# A nanobody against a bacterial coil-containing protein

The starting design was a nanobody (VHH) that lay across a largely helical face of its target, a coil-containing protein from bacteria.

Target sequence: MKPTLQDILDDIHAAERELQKYEKKYRVRSDSFYECFMAGLIEDAGNFDFQMWAGYCESKRDLEQLYKELVSTQKLVRERSEAMIADNVVVG

Starting nanobody: EVQLVESGGGLVQPGGSLRLSCAASGYIFSINQMGWYRQAPGKGREFVAAILGQFVKLYADSVKGRFTISRDNSKNTVYLQMNSLRAEDTAVYYCAATEEDLLEPDYWGQGTQVTVSS

Folding the sequences together gives this model.
């Protein structure tokens, strides 16, 4: 069960939309919130909103990592399956 | 109108496993979150797990590591795999769909009873 790059990208964007809702509600950027949350600096860390917010942060981080790994894998497979000299497109 | 139908509940021994299914009869756009909630006798309904898309998954602390939520896009069906079940997991489990606030789901199923008893 390997996700496609499009599947992962769609879910990253969906997570970002949820993160923006929390950022607007609490007026704090998600990365800053998450750093404090993981460091134990947030009072009432058991709050449902904070648990969900942190969950979206973690999920997005995991998806970003998976995205990077899949891009690297697909680039390597493409380079092996075609003549690399004939294809000057740089895959990032 | 979204309709949600749960199945898979039953009686199981402590340490056992069950898999719940939730079939959505209406199409829910990818921005809706599907989730599982449960209500034990004499208690309020509590959040168990949610999935946004295929891979963004959230769990209540009490079930993390034991329960897994997943989705089958071809069937618009959400699953809750429950392992290492304990008596405290005994509840009616509800499937729900949420557009905005996970504390206030917009659509609910009828519920399926899970009983963990020795």
């Amino acid at each position: 069960m390997k996700p496609t790059l499009q599947d992962i990208l769609d879910d990253i964007h969906a997570a970002e939309r949820e993160l923006q809702k929390y950022e607007k509600k609490y007026r704090v950027r998600s990365d800053s919130f998450y750093e404090c949350f993981m460091a134990g600096l947030i009072e009432d860390a058991g709050n449902f909103d904070f648990q969900m917010w942190a969950g979206y942060c973690e999920s997005k981080r995991d998806l970003e990592q998976l995205y990077k790994e899949l891009v690297s894998t697909q680039k390597l497979v493409r380079e092996r399956s075609e003549a690399m000299i004939a294809d000057n497109v740089v895959v990032g | 109108e979204v309709q949600l139908v749960e199945s898979g509940g039953g009686l199981v021994q402590p340490g056992g496993s069950l898999r719940l299914s939730c079939a959505a009869s209406g199409y829910i756009f990818s921005i809706n979150q599907m989730g599982w909630y449960r209500q034990a006798p004499g208690k309020g309904r509590e959040f168990v797990a949610a999935i946004l898309g295929q891979f963004v998954k959230l769990y209540a602390d009490s079930v993390k590591g034991r329960f897994t939520i997943s989705r089958d896009n071809s069937k618009n069906t959400v699953y809750l795999q429950m392992n290492s079940l304990r008596a405290e997991d005994t509840a009616v489990y509800y499937c729900a769909a949420t557009e905005e606030d996970l504390l206030e789901p917009d659509y609910w199923g009828q519920g399926t009873q899970v009983t963990v008893s020795s």

All structures were computed, and every effect on binding was judged from how the predicted interface was rated, with nothing measured. Residues are numbered sequentially along each chain, not by an antibody scheme.

CDR2 supplied much of the interface. Its Q54, F55 and V56 gathered around target D11, while L52 rested against target A14 and E18, and L58 against target M52, G55 and Y56. From CDR1, Q33 hydrogen-bonded to target Y56. In CDR3, E100 formed a salt bridge with target K21, and L102 and L103 joined framework F47 around target F48.

## The CDR2 side chains and the CDR3 salt bridge

The first variant, L52G, gave a large predicted loss. The leucine had covered target A14 and E18, and with glycine the nanobody could not be placed reliably. Glycine removes a nonpolar side chain and loosens the backbone, and either could have unsettled CDR2.

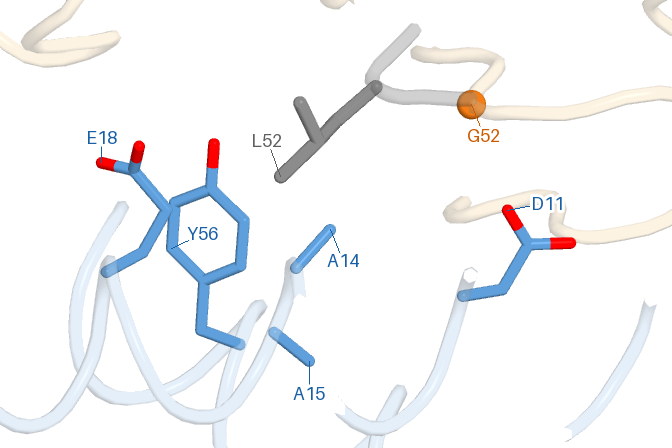
L52G is shown with the old side chain in gray, the new residue in orange, and target D11, A14, A15, E18 and Y56 in blue. Each close-up shows one of several predicted models, with close polar atoms joined by dashes; the text goes by what most predictions agree on, which may be fewer bonds.

F55V also brought a large predicted loss against the starting design. The phenylalanine had touched target P3, D7, D11 and L63, with a backbone hydrogen bond to D11, whereas the variant had no dependable placement. Valine was probably too short to span that surface.

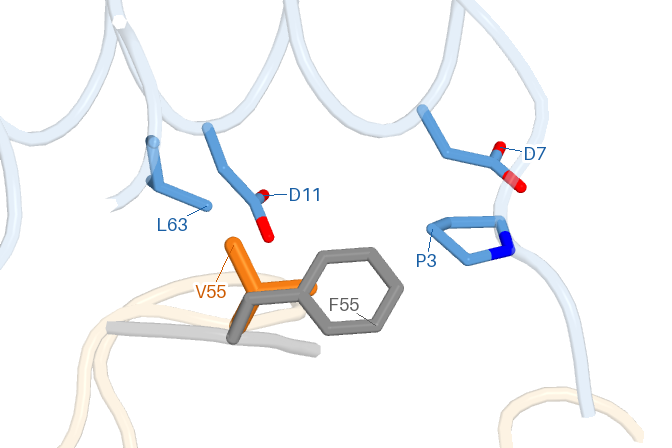
F55V is overlaid on the starting pose beside target P3, D7, D11 and L63.

With E100T, the predicted loss was again large. The glutamate had paired with target K21, and the variant's position on the target was uncertain. Threonine is shorter and uncharged, so losing the salt bridge was a likely cause.

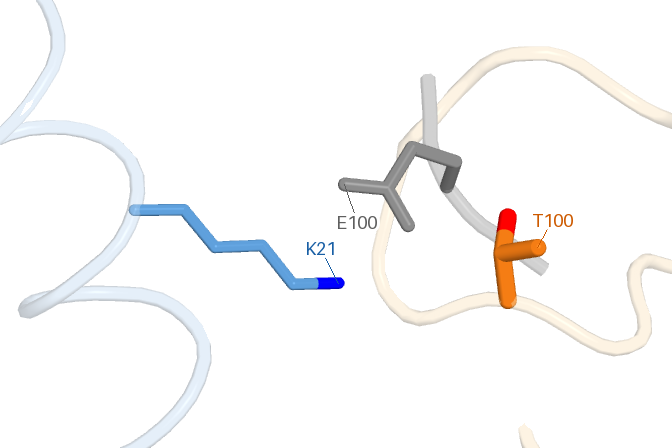
E100T is overlaid on the starting pose beside target K21.

Combining Q54R+V56H produced a large predicted loss. Binder Q54 had made a backbone hydrogen bond to target D11, and V56 had sat against target D11 and Y56. No trustworthy arrangement emerged for the new pair, and their effects could not be separated. The starting design remained the current lead.

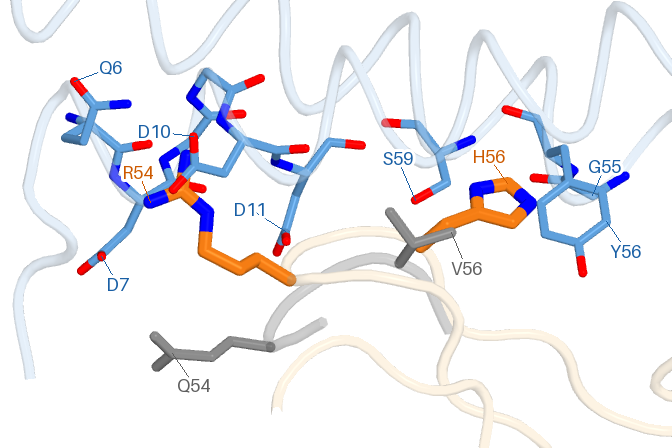
Q54R+V56H is overlaid on the starting pose, with target residues including D7, D11, Y56 and S59.

V56N gave a predicted gain and became the current lead. Where valine had simply rested against target D11 and Y56, asparagine hydrogen-bonded to the backbone of target D11 and to target S59. Its compact amide can both donate and accept hydrogen bonds, which plausibly suited the polar groups lining this site.

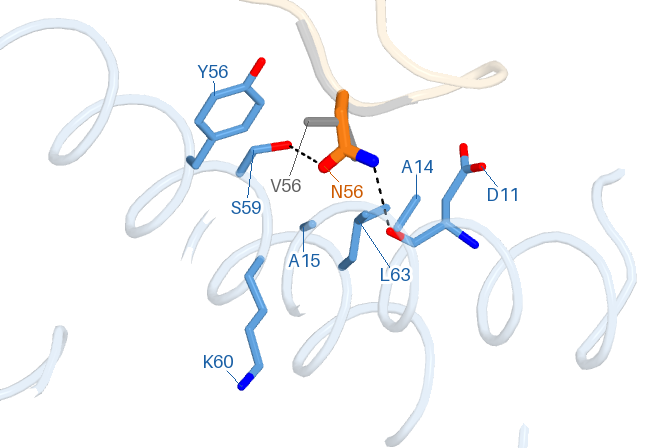
V56N is shown among target D11, A14, A15, Y56, S59, K60 and L63.

## CDR3 beside target F48 and D49

Adding L103R yielded a predicted gain, so the current lead now carried V56N+L103R. The leucine had leaned on target F48, and arginine kept that contact while forming a salt bridge with target D49. Arginine has a hydrocarbon stem and a charged tip, an apparently good match for an aromatic ring with an acidic neighbour.

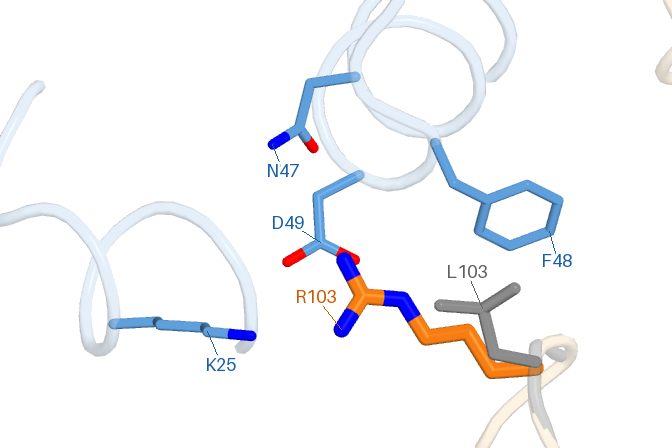
L103R is shown with target K25, N47, F48 and D49.

## Around target D11 and Y56

N56F resulted in a predicted loss. The asparagine had hydrogen-bonded to target D11 and S59 and also lay against S59. Phenylalanine had a backbone hydrogen bond to D11 and spread across target D11, A14, A15, Y56, S59 and L63.

Its neighbours shifted as well. Binder F55 left target L63 for I8 and L66, and binder K57 gained a backbone hydrogen bond to target S59. Binder Q33 lost its hydrogen bond to target Y56, and L52 lost touch with target A14. The ring may have won its contacts at the expense of the surrounding fit.

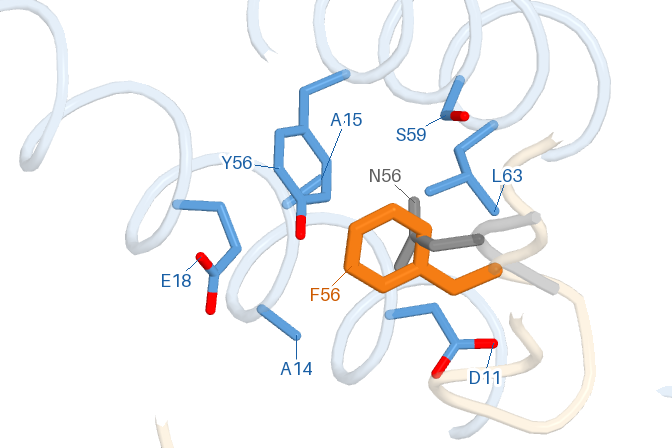
N56F is shown among target D11, A14, A15, E18, Y56, S59 and L63.

For N56S+E100I, the result was a large predicted loss, and the complex could not be modelled with confidence. Serine has less reach than asparagine toward target D11 and S59, and isoleucine cannot form a salt bridge with target K21. The outcome echoed E100T, although either mutation could have contributed.

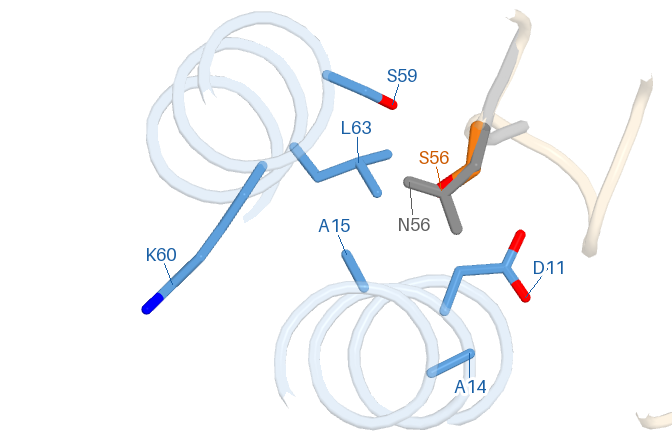
N56S is overlaid on the current lead's pose near target D11, A14, A15, S59, K60 and L63.

Q33V+Q54Y left predicted binding about the same and was not carried forward. Valine only grazed target Y56, to which glutamine had hydrogen-bonded, while tyrosine at binder position 54 preserved the backbone hydrogen bond to target D11. The Q33 hydrogen bond therefore looked dispensable, at least in this pairing.

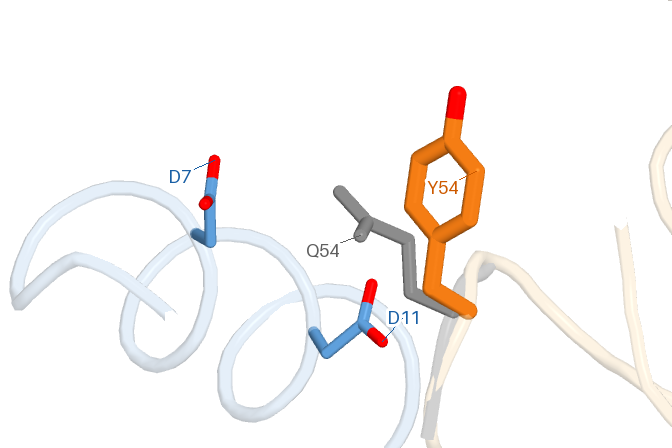
Q54Y is shown beside target D7 and D11.

A large predicted loss followed G53K+N56W. Binder G53 had made only glancing contact with target D11, N56 had hydrogen-bonded to target D11 and S59, and the variant found no convincing position. Both mutations added considerable bulk, so crowding was plausible, as was strain from replacing a loop glycine.

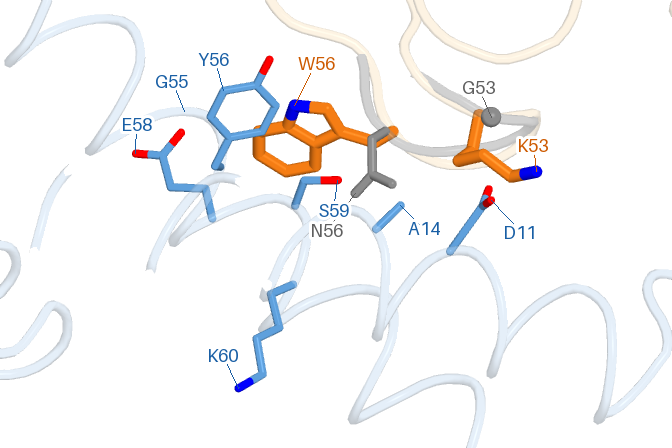
G53K+N56W is overlaid on the current lead's pose, with target residues including D11, A14, Y56 and S59.

## The target F48 and M52 patch and the flanks of CDR2

L102V+R103Q led to a predicted loss. Binder L102 had covered target F48 and M52, and R103 had engaged target F48 and D49. Afterwards, valine merely brushed target K21, and glutamine lay against target K21 and Y22.

Framework Y37 and R45 now met target F48, and F47 reached target Q51. Meanwhile, binder E100 lost its salt bridge and F55 lost target L63. CDR3 seemed to have slipped off its hydrophobic patch, though neither mutation could be singled out.

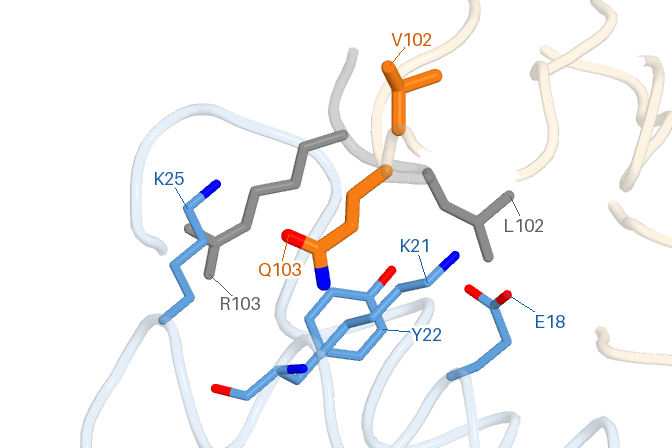
L102V+R103Q is shown with the old binder overlaid on the new pose, near target E18, K21, Y22 and K25.

F55Y+K57R made no appreciable difference to predicted binding, and the current lead stayed. Tyrosine retained the contacts with target P3, D11 and L63 and the backbone hydrogen bond, giving up only D7. Arginine, like lysine before it, scarcely reached target S59. Both mutations conserved the side chain's character, which probably explained the tolerance.

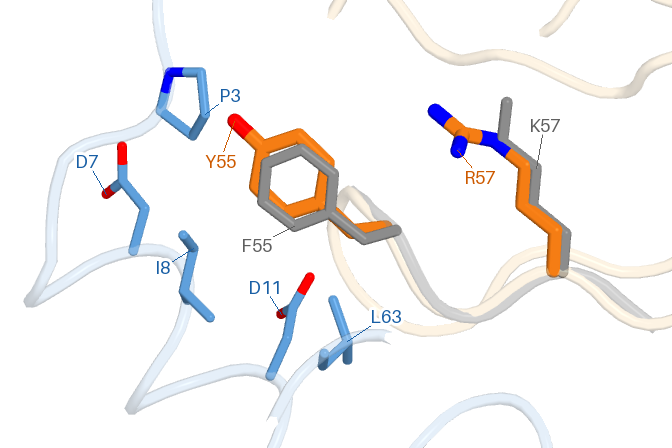
F55Y+K57R is shown with target P3, D7, I8, D11 and L63.

L52M was likewise neutral in the prediction and was not kept. In the current lead the leucine touched target A14, and methionine extended this to target E18 and Y56. Taken with L52G, this suggested that a sizeable nonpolar side chain mattered here, but that extra reach added little.

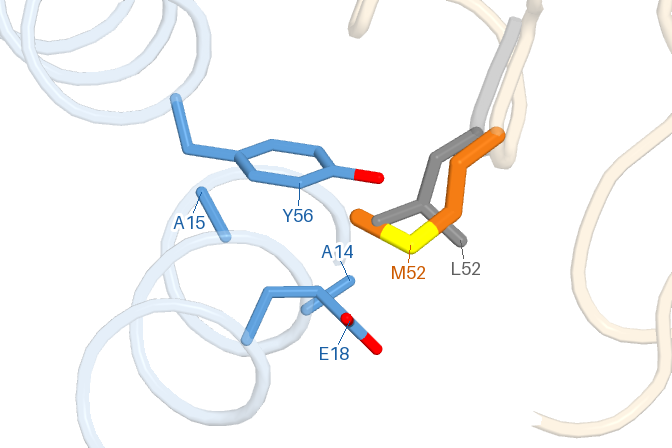
L52M is shown beside target A14, A15, E18 and Y56.

L102G came out as a predicted loss. The leucine's contacts with target F48 and M52 disappeared, leaving glycine in faint contact with target K21. Binder R103 came away from target F48, and E100 traded its salt bridge with target K21 for a backbone hydrogen bond.

Binder Y37 gained contact with target F48, and K64 formed a salt bridge with target E58, but these did not make up the difference. This single mutation supported the idea that L102 held CDR3 in position for its neighbours.

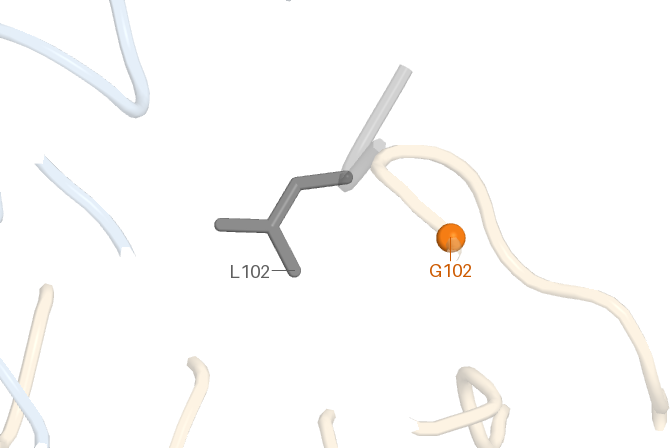
L102G is shown with the old binder overlaid on the new pose and no target residue close enough to draw.

## CDR1 and CDR2 against the target helices

N56L caused a large predicted loss. Leucine exchanged the asparagine's hydrogen bonds for contact with target D11, A14, A15, Y56 and L63. Binder K57 gained a backbone hydrogen bond to target S59, and K64 a salt bridge with target E58.

As with N56F, however, binder Q33 lost its hydrogen bond to target Y56, L52 lost target A14, and F55 lost target L63. The shared pattern suggested that both side chains displaced their neighbours. The contacts did not explain why the smaller leucine suffered the larger loss.

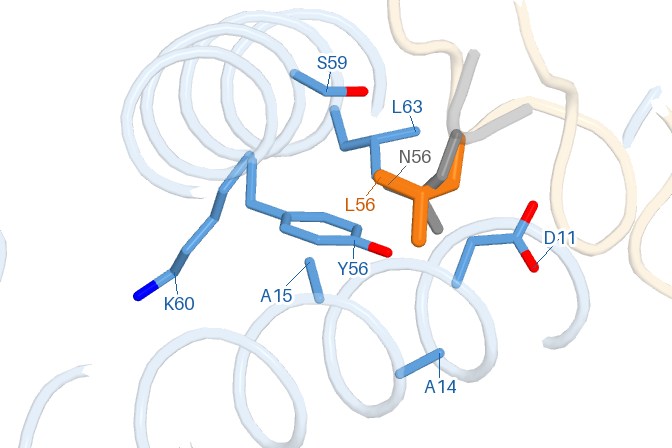
N56L is shown among target D11, A14, A15, Y56, S59, K60 and L63.

Q33T+G53D also ended in a large predicted loss. The nanobody adopted a different pose, in which the Q33 hydrogen bond to target Y56 was gone and neither new residue touched the target consistently. An aspartate in place of G53 might have been repelled by nearby target D11 or strained the loop, but it was never tried alone.

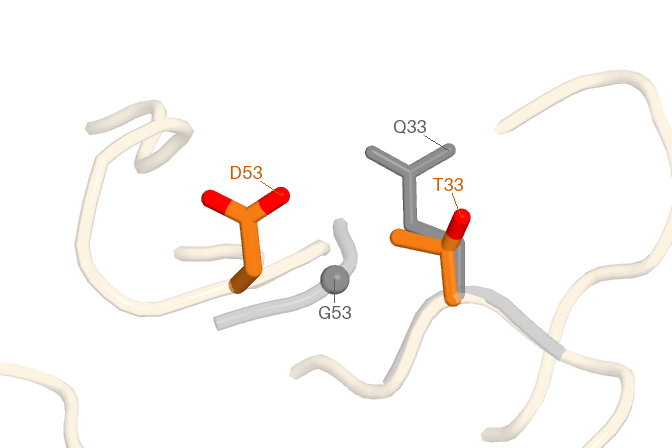
Q33T+G53D is shown with the old binder overlaid on the new pose and no target residue near enough to draw.

On its own, Q54Y left predicted binding essentially unchanged and was not adopted. The backbone hydrogen bond to target D11 persisted, as it had alongside Q33V. A contact made through the main chain can survive a very different side chain, which probably accounted for this position's tolerance.

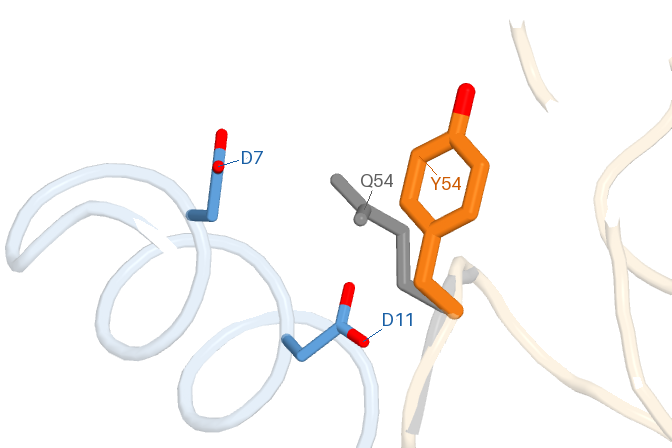
Q54Y is shown next to target D7 and D11.

F55Y+N56I delivered a predicted gain and became the current lead. Tyrosine kept target P3 and L63 and the backbone hydrogen bond to D11, though it no longer lay against D7 or D11. Isoleucine replaced the asparagine's hydrogen bonds with contacts to target D11, A15, Y56, S59 and L63, and binder K57 gained a backbone hydrogen bond to target S59.

The neighbouring contacts lost with N56F and N56L all survived. Isoleucine branches closer to the backbone than leucine, and that shape may have filled the site without disturbing it. The neutral result for F55Y+K57R pointed toward isoleucine, but neither mutation was tested alone, so the gain belonged to the pair.

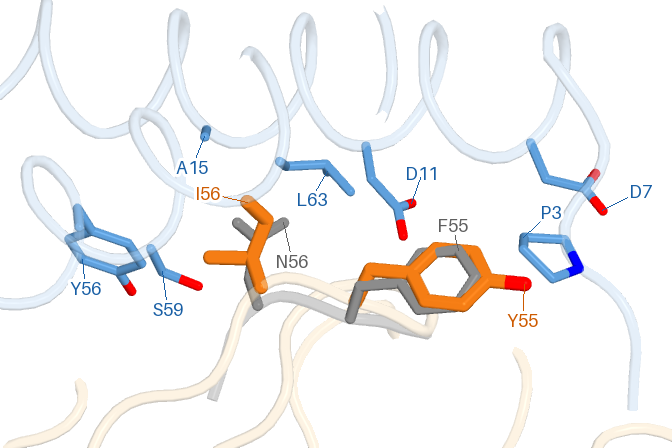
F55Y+N56I is shown with target P3, D7, D11, A15, Y56, S59 and L63.

## The whole interface

The best design overall carried F55Y+V56I+L103R relative to the start, with position 56 having passed through asparagine. It showed a large predicted gain over the starting nanobody, and its interface was modelled with confidence.

Final nanobody: EVQLVESGGGLVQPGGSLRLSCAASGYIFSINQMGWYRQAPGKGREFVAAILGQYIKLYADSVKGRFTISRDNSKNTVYLQMNSLRAEDTAVYYCAATEEDLREPDYWGQGTQVTVSS

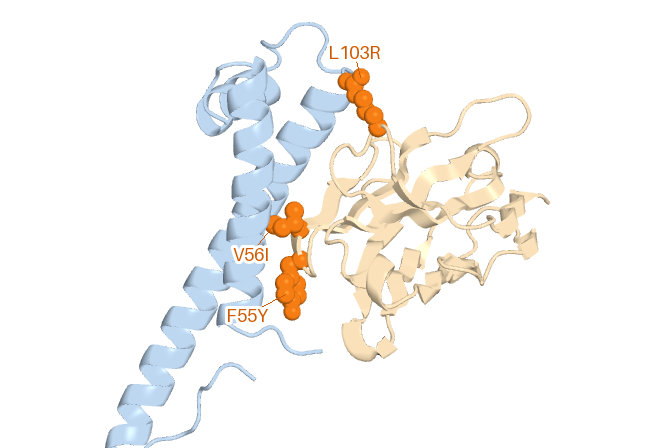
The final complex is shown with the target in pale blue, the nanobody in pale orange, and the side chains that differ from the start as orange spheres.

Around target D11, the predictions favored a closely fitted CDR2. That meant leucine or methionine at binder position 52 against target A14, and an aromatic ring at 55 reaching target P3 and L63. At binder position 56, shape appeared to count for more than polarity: asparagine improved on valine, and isoleucine paired with Y55 did better still, while leucine and phenylalanine brought losses. Binder position 54 accepted tyrosine, with or without valine at 33. Keeping G53 looked prudent, although it was only ever replaced alongside another mutation.

In CDR3, the predictions favored glutamate at 100 facing target K21, leucine at 102 on target F48 and M52, and arginine at 103 spanning target F48 and D49. Binder F47 and L58 provided further nonpolar contact but were never varied. The changes to avoid, as modelled, were shrinking the side chains at binder positions 52, 55 and 102, removing the charge at 100, and adding contacts at 56 that cost neighbouring residues their own.